The target was an HD/PDEase domain-containing protein from Bacillaceae.

Target sequence: MWMISEAKRFAEFAHRGQVRKLSGVPYFVHVENTATILLKAGASEELVAAGYLHDIVEDTDTKLDDIKEKFGSAVAALVAFNTEDKTKSWEERKQATIDHAASASLEEKMLLAADKLDNLKSIDHEIIKYGDQVWQHFSRGKEQQAWYYSQVVQQLYANLKPEEVPTYFYSLQRLQKRLFSETIK

Starting minibinder sequence: GEVDIREVVELFARIVAENPGNMFAIERRSKERLREEYPDLLDEEGVEELADLLLDVQDDKLYLNYYNTPEEFVERVRRRWRSFLRRKARRR

The two are predicted to dock like this:
């Protein structure tokens, strides 16, 4: 209980003043949505906290050691799993995520899936308002995004028994197919 | 003429209430009821798309901090449905 409320408060402060590129809403909304998906899926307190914190090292001045000291090794490890190496190209970073997703733990897969579900929901919302010109705001076009999301969704199911798959994974897959199949003609 | 999206959303809301927390049952029942209620207005592609749209907007309400008033829910489904119909019409 206190770990989640602390993670929420810490993330809200650290992301203050940041906005999502397309919508302009506070960036904190993304990490709160991610944590909410995890909470409703019955995730551990540590995994829900990691949902709030998953972009904090990547997008703020917070260091991974700060997370480890405040929230412990389990939370820090989950945040580290979701943190990209910004010295690499877009393609290299996304390929690394895809490569690691297949063998990721259930909790690591849950964090990745929750993050991607909110990302696609945000994109879907903006497409309704602005149409396909939304894709012009990404450093890579729609085809590269389609490749990335398709590969991530595929790897999320790897090494999981059907009864282990959280229900929202199927929501992510449904949305991924709808968003990208209608533009591939 | 056209499928009444407010009527569809009201039907969907009853299905959700009858099947709390069971996304697969909600999906199956929604497709069944759309086929039954709108046989002259929806082909199978339309049934599949409209059910997907209802479930996607419902996910916003259940899992995300995006606010969804009843009116906003209807409008989100209607806009996506109109977009689908325009794309489908262009393929013919």
């Amino acid at each position: 209980m206190w770990m989640i409320s602390e993670a929420k408060r810490f993330a809200e402060f650290a992301h203050r003043g940041q906005v999502r590129k397309l919508s302009g809403v506070p960036y904190f909304v993304h990490v709160e949505n991610t944590a909410t998906i995890l909470l409703k899926a019955g995730a551990s307190e540590e995994l829900v906290a990691a949902g709030y914190l998953h972009d904090i090292v990547e997008d703020t001045d917070t260091k991974l050691d700060d997370i480890k000291e405040k929230f412990g090794s389990a939370v820090a490890a989950l945040v580290a799993f979701n943190t990209e190496d910004k010295t690499k190209s877009w393609e290299e970073r996304k390929q690394a995520t895809i490569d690691h997703a297949a063998s990721a733990s259930l909790e690591e897969k849950m964090l990745l899936a929750a993050d991607k579900l909110d990302n696609l929901k945000s994109i879907d919302h903006e497409i309704i308002k602005y149409g396909d010109q939304v894709w012009q705001h990404f450093s890579r076009g729609k085809e590269q995004q389609a490749w990335y999301y398709s590969q991530v969704v595929q790897q999320l199911y790897a090494n999981l028994k059907p009864e282990e798959v959280p229900t929202y994974f199927y929501s992510l897959q449904r949305l991924q197919k709808r968003l990208f199949s209608e533009t591939i003609k | 003429g056209e499928v009444d999206i407010r009527e569809v959303v009201e039907l969907f809301a009853r299905i959700v209430a009858e099947n709390p927390g069971n996304m697969f049952a909600i999906e199956r029942r929604s497709k069944e009821r759309l086929r039954e209620e709108y046989p002259d207005l929806l082909d199978e592609e339309g049934v599949e798309e409209l059910a997907d749209l209802l479930l996607d907007v419902q996910d916003d309400k259940l899992y995300l901090n995006y606010y969804n008033t009843p009116e906003e829910f209807v409008e989100r489904v209607r806009r996506r449905w109109r977009s689908f119909l325009r794309r489908k019409a262009r393929r013919r």

All structures and outcomes described here were computed, not measured in an assay.

Mutating binder leucine 55 to glutamine and aspartate 56 to isoleucine gave a large predicted regression from the starting design. Leu55 had rested against target Arg174, while Asp56 had formed salt bridges with target Arg174 and Arg178 and a backbone hydrogen bond with Lys121. No reliable pose emerged, perhaps because both packing and charge pairing were disturbed.

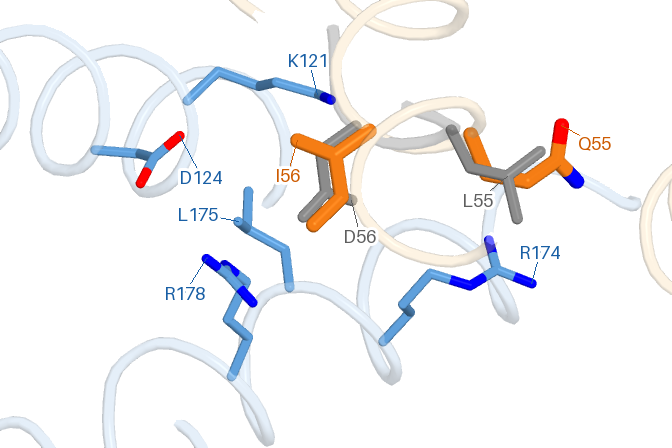
Aspartate 56 to isoleucine and leucine 55 to glutamine, with old side chains gray, new ones orange, and target Lys121, Asp124, Arg174, Leu175 and Arg178 blue. These views use one predicted model apiece and draw its polar contacts as dashes; the discussion ignores those that don't recur across predictions.

The model suggested that leucine 53 to methionine greatly hindered recognition. Leu53 had lain against target Arg178, and the variant could not be placed with confidence. A longer, unbranched side chain may have fitted less well.

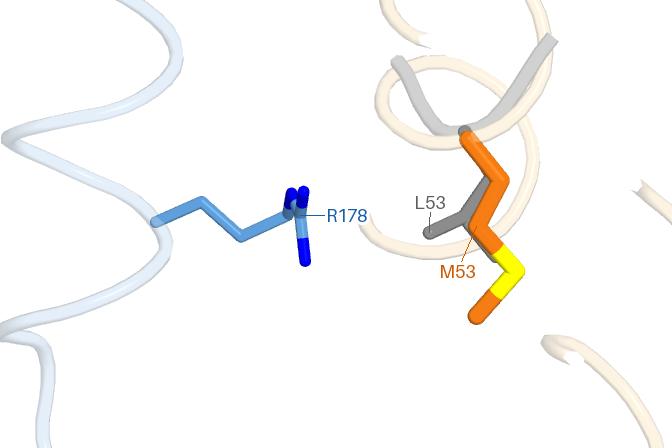
Leucine 53 to methionine, beside target Arg178.

The tyrosine 63 to leucine variant improved predicted binding and became the running best. Tyr63 had packed against target Lys40, whereas leucine only grazed target Thr36, Ile37, Lys40, Leu117, Tyr168 and Ser171. The smaller side chain may have been easier to accommodate.

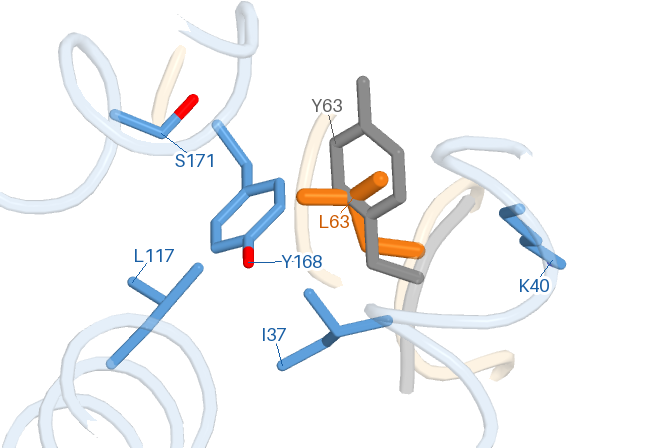
Tyrosine 63 to leucine, among target Ile37, Lys40, Leu117, Tyr168 and Ser171.

Tyrosine 67 to phenylalanine with arginine 80 to leucine was classed as strongly reducing predicted affinity. Tyr67, in a loop, had made no lasting target contact, but Arg80, in helix 4, had paired with target Asp124 and leaned on Ile128. Losing that salt bridge was a plausible cause, though there was no dependable pose to inspect.

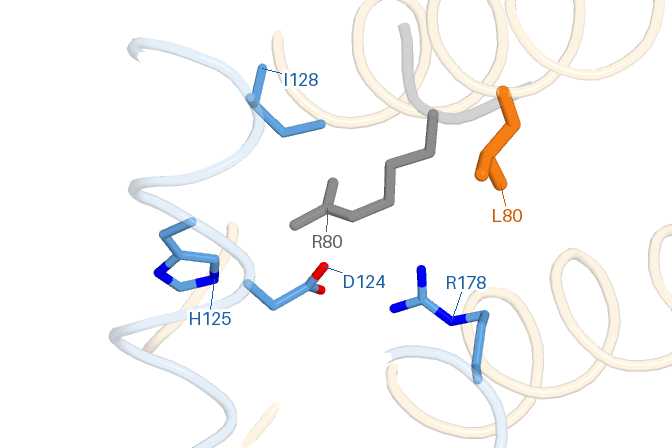
Arginine 80 to leucine, overlaid on the earlier pose, with target Asp124, His125, Ile128 and Arg178.

Following methionine 23 to serine and arginine 80 to leucine, the binder was predicted to bind more weakly. Ser23 lost methionine's contact with target Thr167, and in an altered pose Leu80 lay against target Arg178 instead of Asp124 and Ile128. Either loss could have contributed.

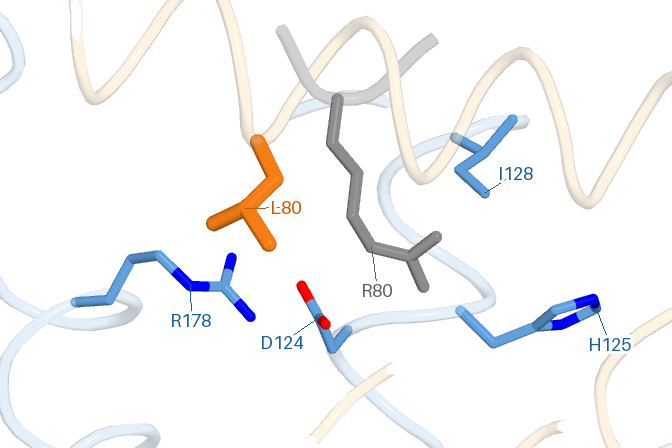
Arginine 80 to leucine, near target Asp124, His125, Ile128 and Arg178.

With leucine 53 to proline and tyrosine 66 to histidine, modelled binding worsened sharply. Leu53 had touched target Arg178, and Tyr66 had hydrogen-bonded to target Asn33 and rested on His125. No convincing complex resulted. Proline may have disrupted binder helix 3, but its effect was not isolated.

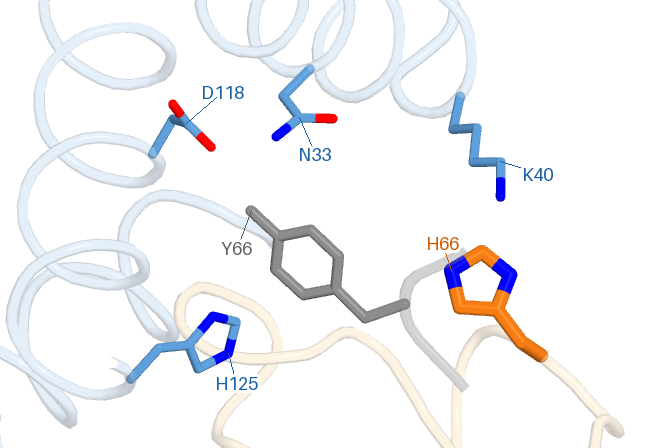
Tyrosine 66 to histidine, overlaid on the earlier pose, with target Asn33, Lys40, Asp118 and His125.

Phenylalanine 24 to lysine with leucine 63 to phenylalanine was a large computed regression from the running best. Phe24 had packed against target Tyr170, and Leu63 had sat lightly near target Ile37 and Lys40. The new pose was uncertain, but either a charge in place of aromatic packing or renewed bulk at position 63 could have been costly.

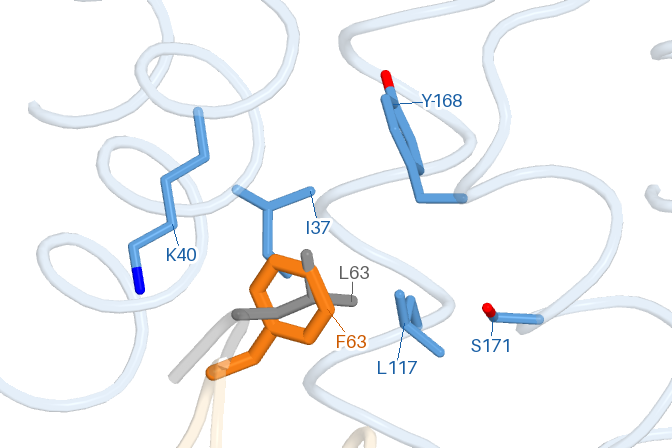
Leucine 63 to phenylalanine, among target Ile37, Lys40, Leu117, Tyr168 and Ser171.

The model indicated that leucine 55 to isoleucine and leucine 63 to isoleucine together severely hindered recognition. The leucines had met target Arg174 and skimmed the patch around target Ile37, respectively, and the variant found no trustworthy placement. Isoleucine branches closer to the backbone, so shape probably mattered at one or both helical sites.

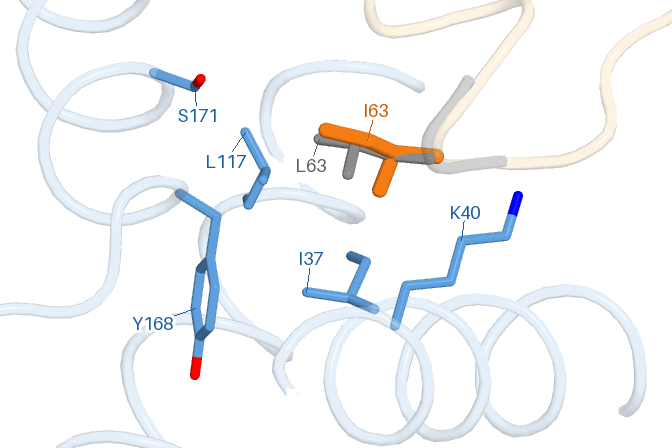
Leucine 63 to isoleucine, among target Ile37, Lys40, Leu117, Tyr168 and Ser171.

The variant carrying aspartate 52 to alanine and arginine 80 to lysine greatly improved predicted binding and became the running best. Ala52 still touched target Arg174. Lys80 kept the salt bridge to target Asp124 and the contact with Ile128, without arginine's close approach to the like charge of target Arg178. Elsewhere, binder Glu49 gained a salt bridge to that arginine, and binder Leu63 and Arg91 settled against target Tyr168 and Glu182, respectively. Reduced repulsion and alanine's preference for helices may both have helped.

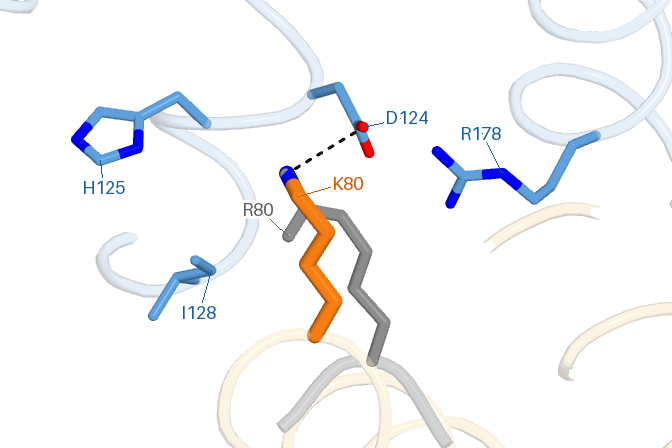
Arginine 80 to lysine, near target Asp124, His125, Ile128 and Arg178.

Leucine 62 to valine with asparagine 65 to glycine was predicted to be affinity-reducing. Val62 preserved the backbone hydrogen bond to target Lys40, but Gly65 gave up asparagine's hydrogen bond and packing with that lysine. Binder Leu63 also lost its packing against target Tyr168, suggesting that this region had loosened.

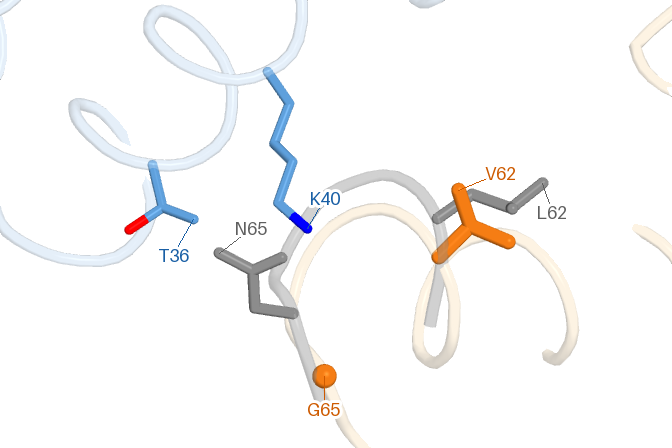
Leucine 62 to valine and asparagine 65 to glycine, beside target Thr36 and Lys40.

After leucine 55 to glutamine and leucine 64 to glutamine, the binder was expected to bind far more weakly. Leu55 had rested on target Arg174, and Leu64 on target Asn33 and Ile37. Polar amides presumably replaced this packing poorly, although no reliable structure showed how.

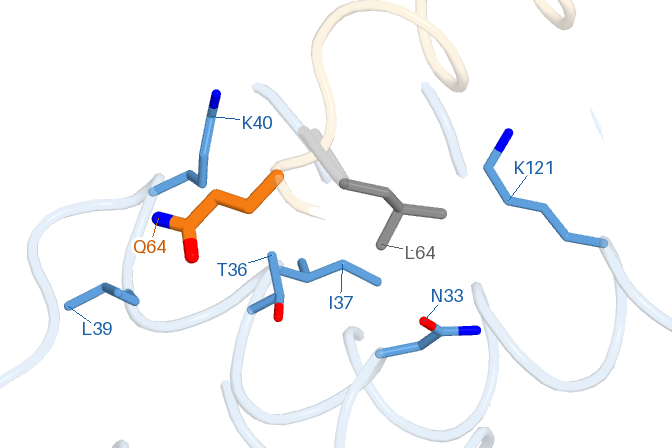
Leucine 64 to glutamine, overlaid on the earlier pose, with target Asn33, Thr36, Ile37 and Lys40.

With leucine 53 to isoleucine and asparagine 65 to glycine, modelled binding improved, and both mutations entered the running best. Ile53 lay against target Arg178 as leucine had, while Gly65 again surrendered the contacts with target Lys40. These contacts did not explain the gain.

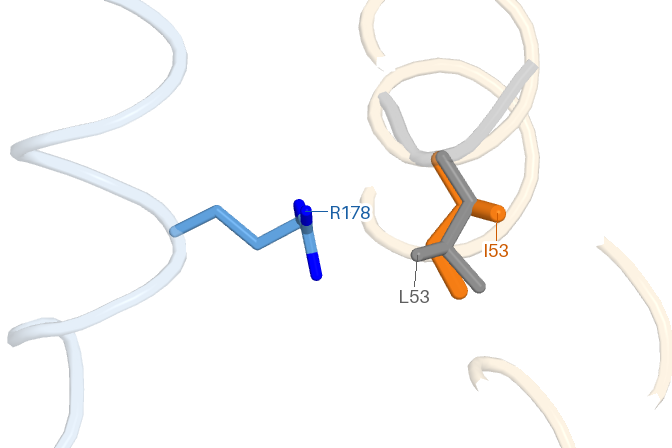
Leucine 53 to isoleucine, beside target Arg178.

Glutamate 49 to tyrosine with glycine 65 to aspartate was a steep predicted regression. Tyr49 packed against and hydrogen-bonded to target Arg178 and Glu182, but glutamate's salt bridge to Arg178 was gone. Asp65 only brushed target Lys40. The new contacts may not have repaid the loss of a charge pair or of glycine's flexibility in the loop.

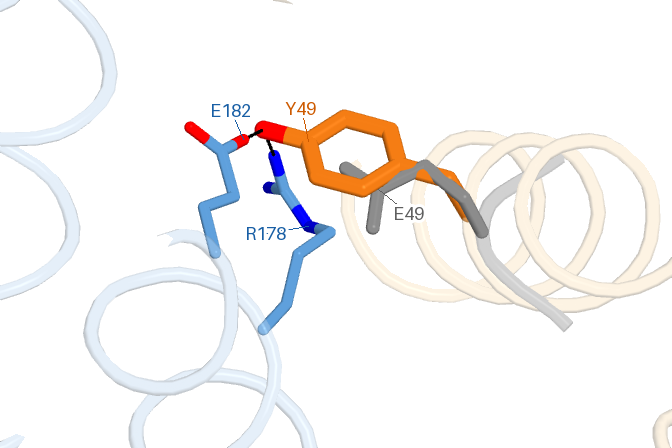
Glutamate 49 to tyrosine, beside target Arg178 and Glu182.

The model suggested that leucine 62 to valine with serine 83 to valine enhanced recognition, making this variant the running best. Val62 retained the backbone hydrogen bond to target Lys40. Ser83 had scarcely reached target Ile127, whereas Val83 packed against both Ile127 and Ile128, and binder Arg87 gained a salt bridge to target Asp132. Covering the two nonpolar isoleucines was a likely benefit, though neither mutation was tested alone.

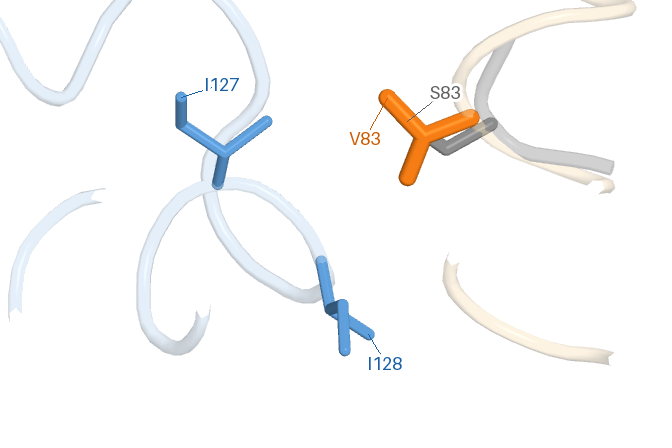
Serine 83 to valine, beside target Ile127 and Ile128.

The variant with leucine 55 to tyrosine and arginine 86 to isoleucine reduced predicted binding. Ile86 lost arginine's faint contact with target Ile128. Tyr55 still lay against target Arg174, which gained packing and a salt bridge with binder Glu27 but lost its contact with binder Ala52 and its bridge to binder Asp56. That aspartate also lost its backbone hydrogen bond to target Lys121. The bulky ring may have rearranged this network.

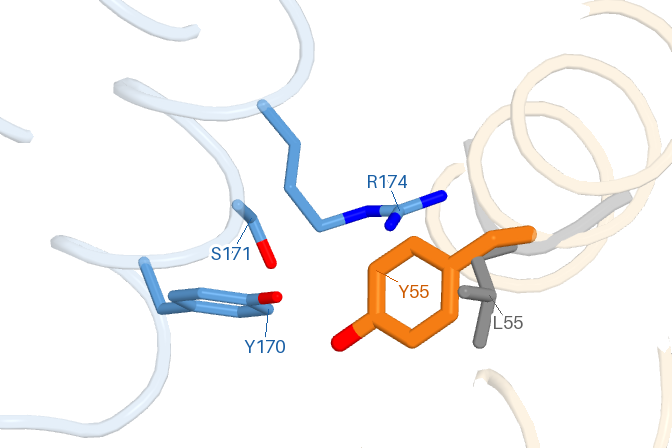
Leucine 55 to tyrosine, near target Tyr170, Ser171 and Arg174.

The best design overall carried Ala52, Ile53, Val62, Leu63, Gly65, Lys80 and Val83. It was predicted to bind far better than the start, with a confidently modelled interface.

Final sequence: GEVDIREVVELFARIVAENPGNMFAIERRSKERLREEYPDLLDEEGVEELAAILLDVQDDKVLLGYYNTPEEFVERVRRKWRVFLRRKARRR

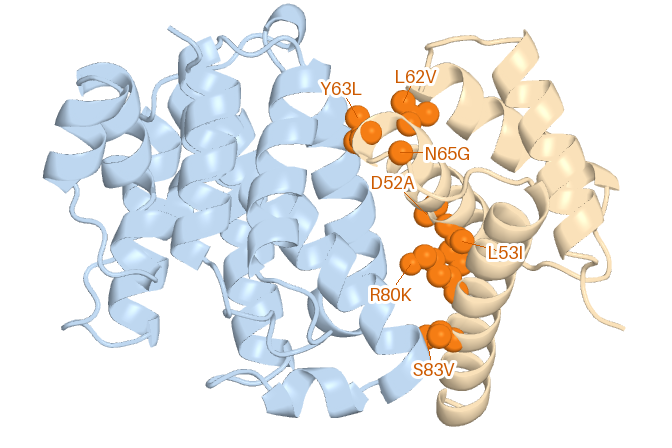
The final complex, with the target pale blue, the binder pale orange and side chains that differ from the start as orange spheres.

The predictions favored an acidic face on binder helix 3, where Glu49, Asp56, Asp59 and Asp60 met the target's basic Lys121, Arg174 and Arg178. Helix 4 supplied the opposite charge, with binder Lys80 pairing with target Asp124, binder Arg87 and Arg90 with target Asp132, and binder Arg91 with target Glu182.

Around these pairs, the predictions favored nonpolar side chains of particular shapes. Binder Met23 and Phe24 covered target Tyr170, binder Ala52, Ile53 and Leu55 lined the two target arginines, and binder Val83 met target Ile127 and Ile128. Near target Asn33 and Ile37, the preferred binder had leucines at 63 and 64 and a hydrogen-bonding tyrosine at 66.

Although most evidence came from paired mutations, the predictions argued against removing the binder's charges at 49, 56 or 80, placing polar residues at 23, 24, 55 or 64, putting methionine or proline at 53, or exchanging Leu55 or Leu63 for isoleucine or an aromatic residue.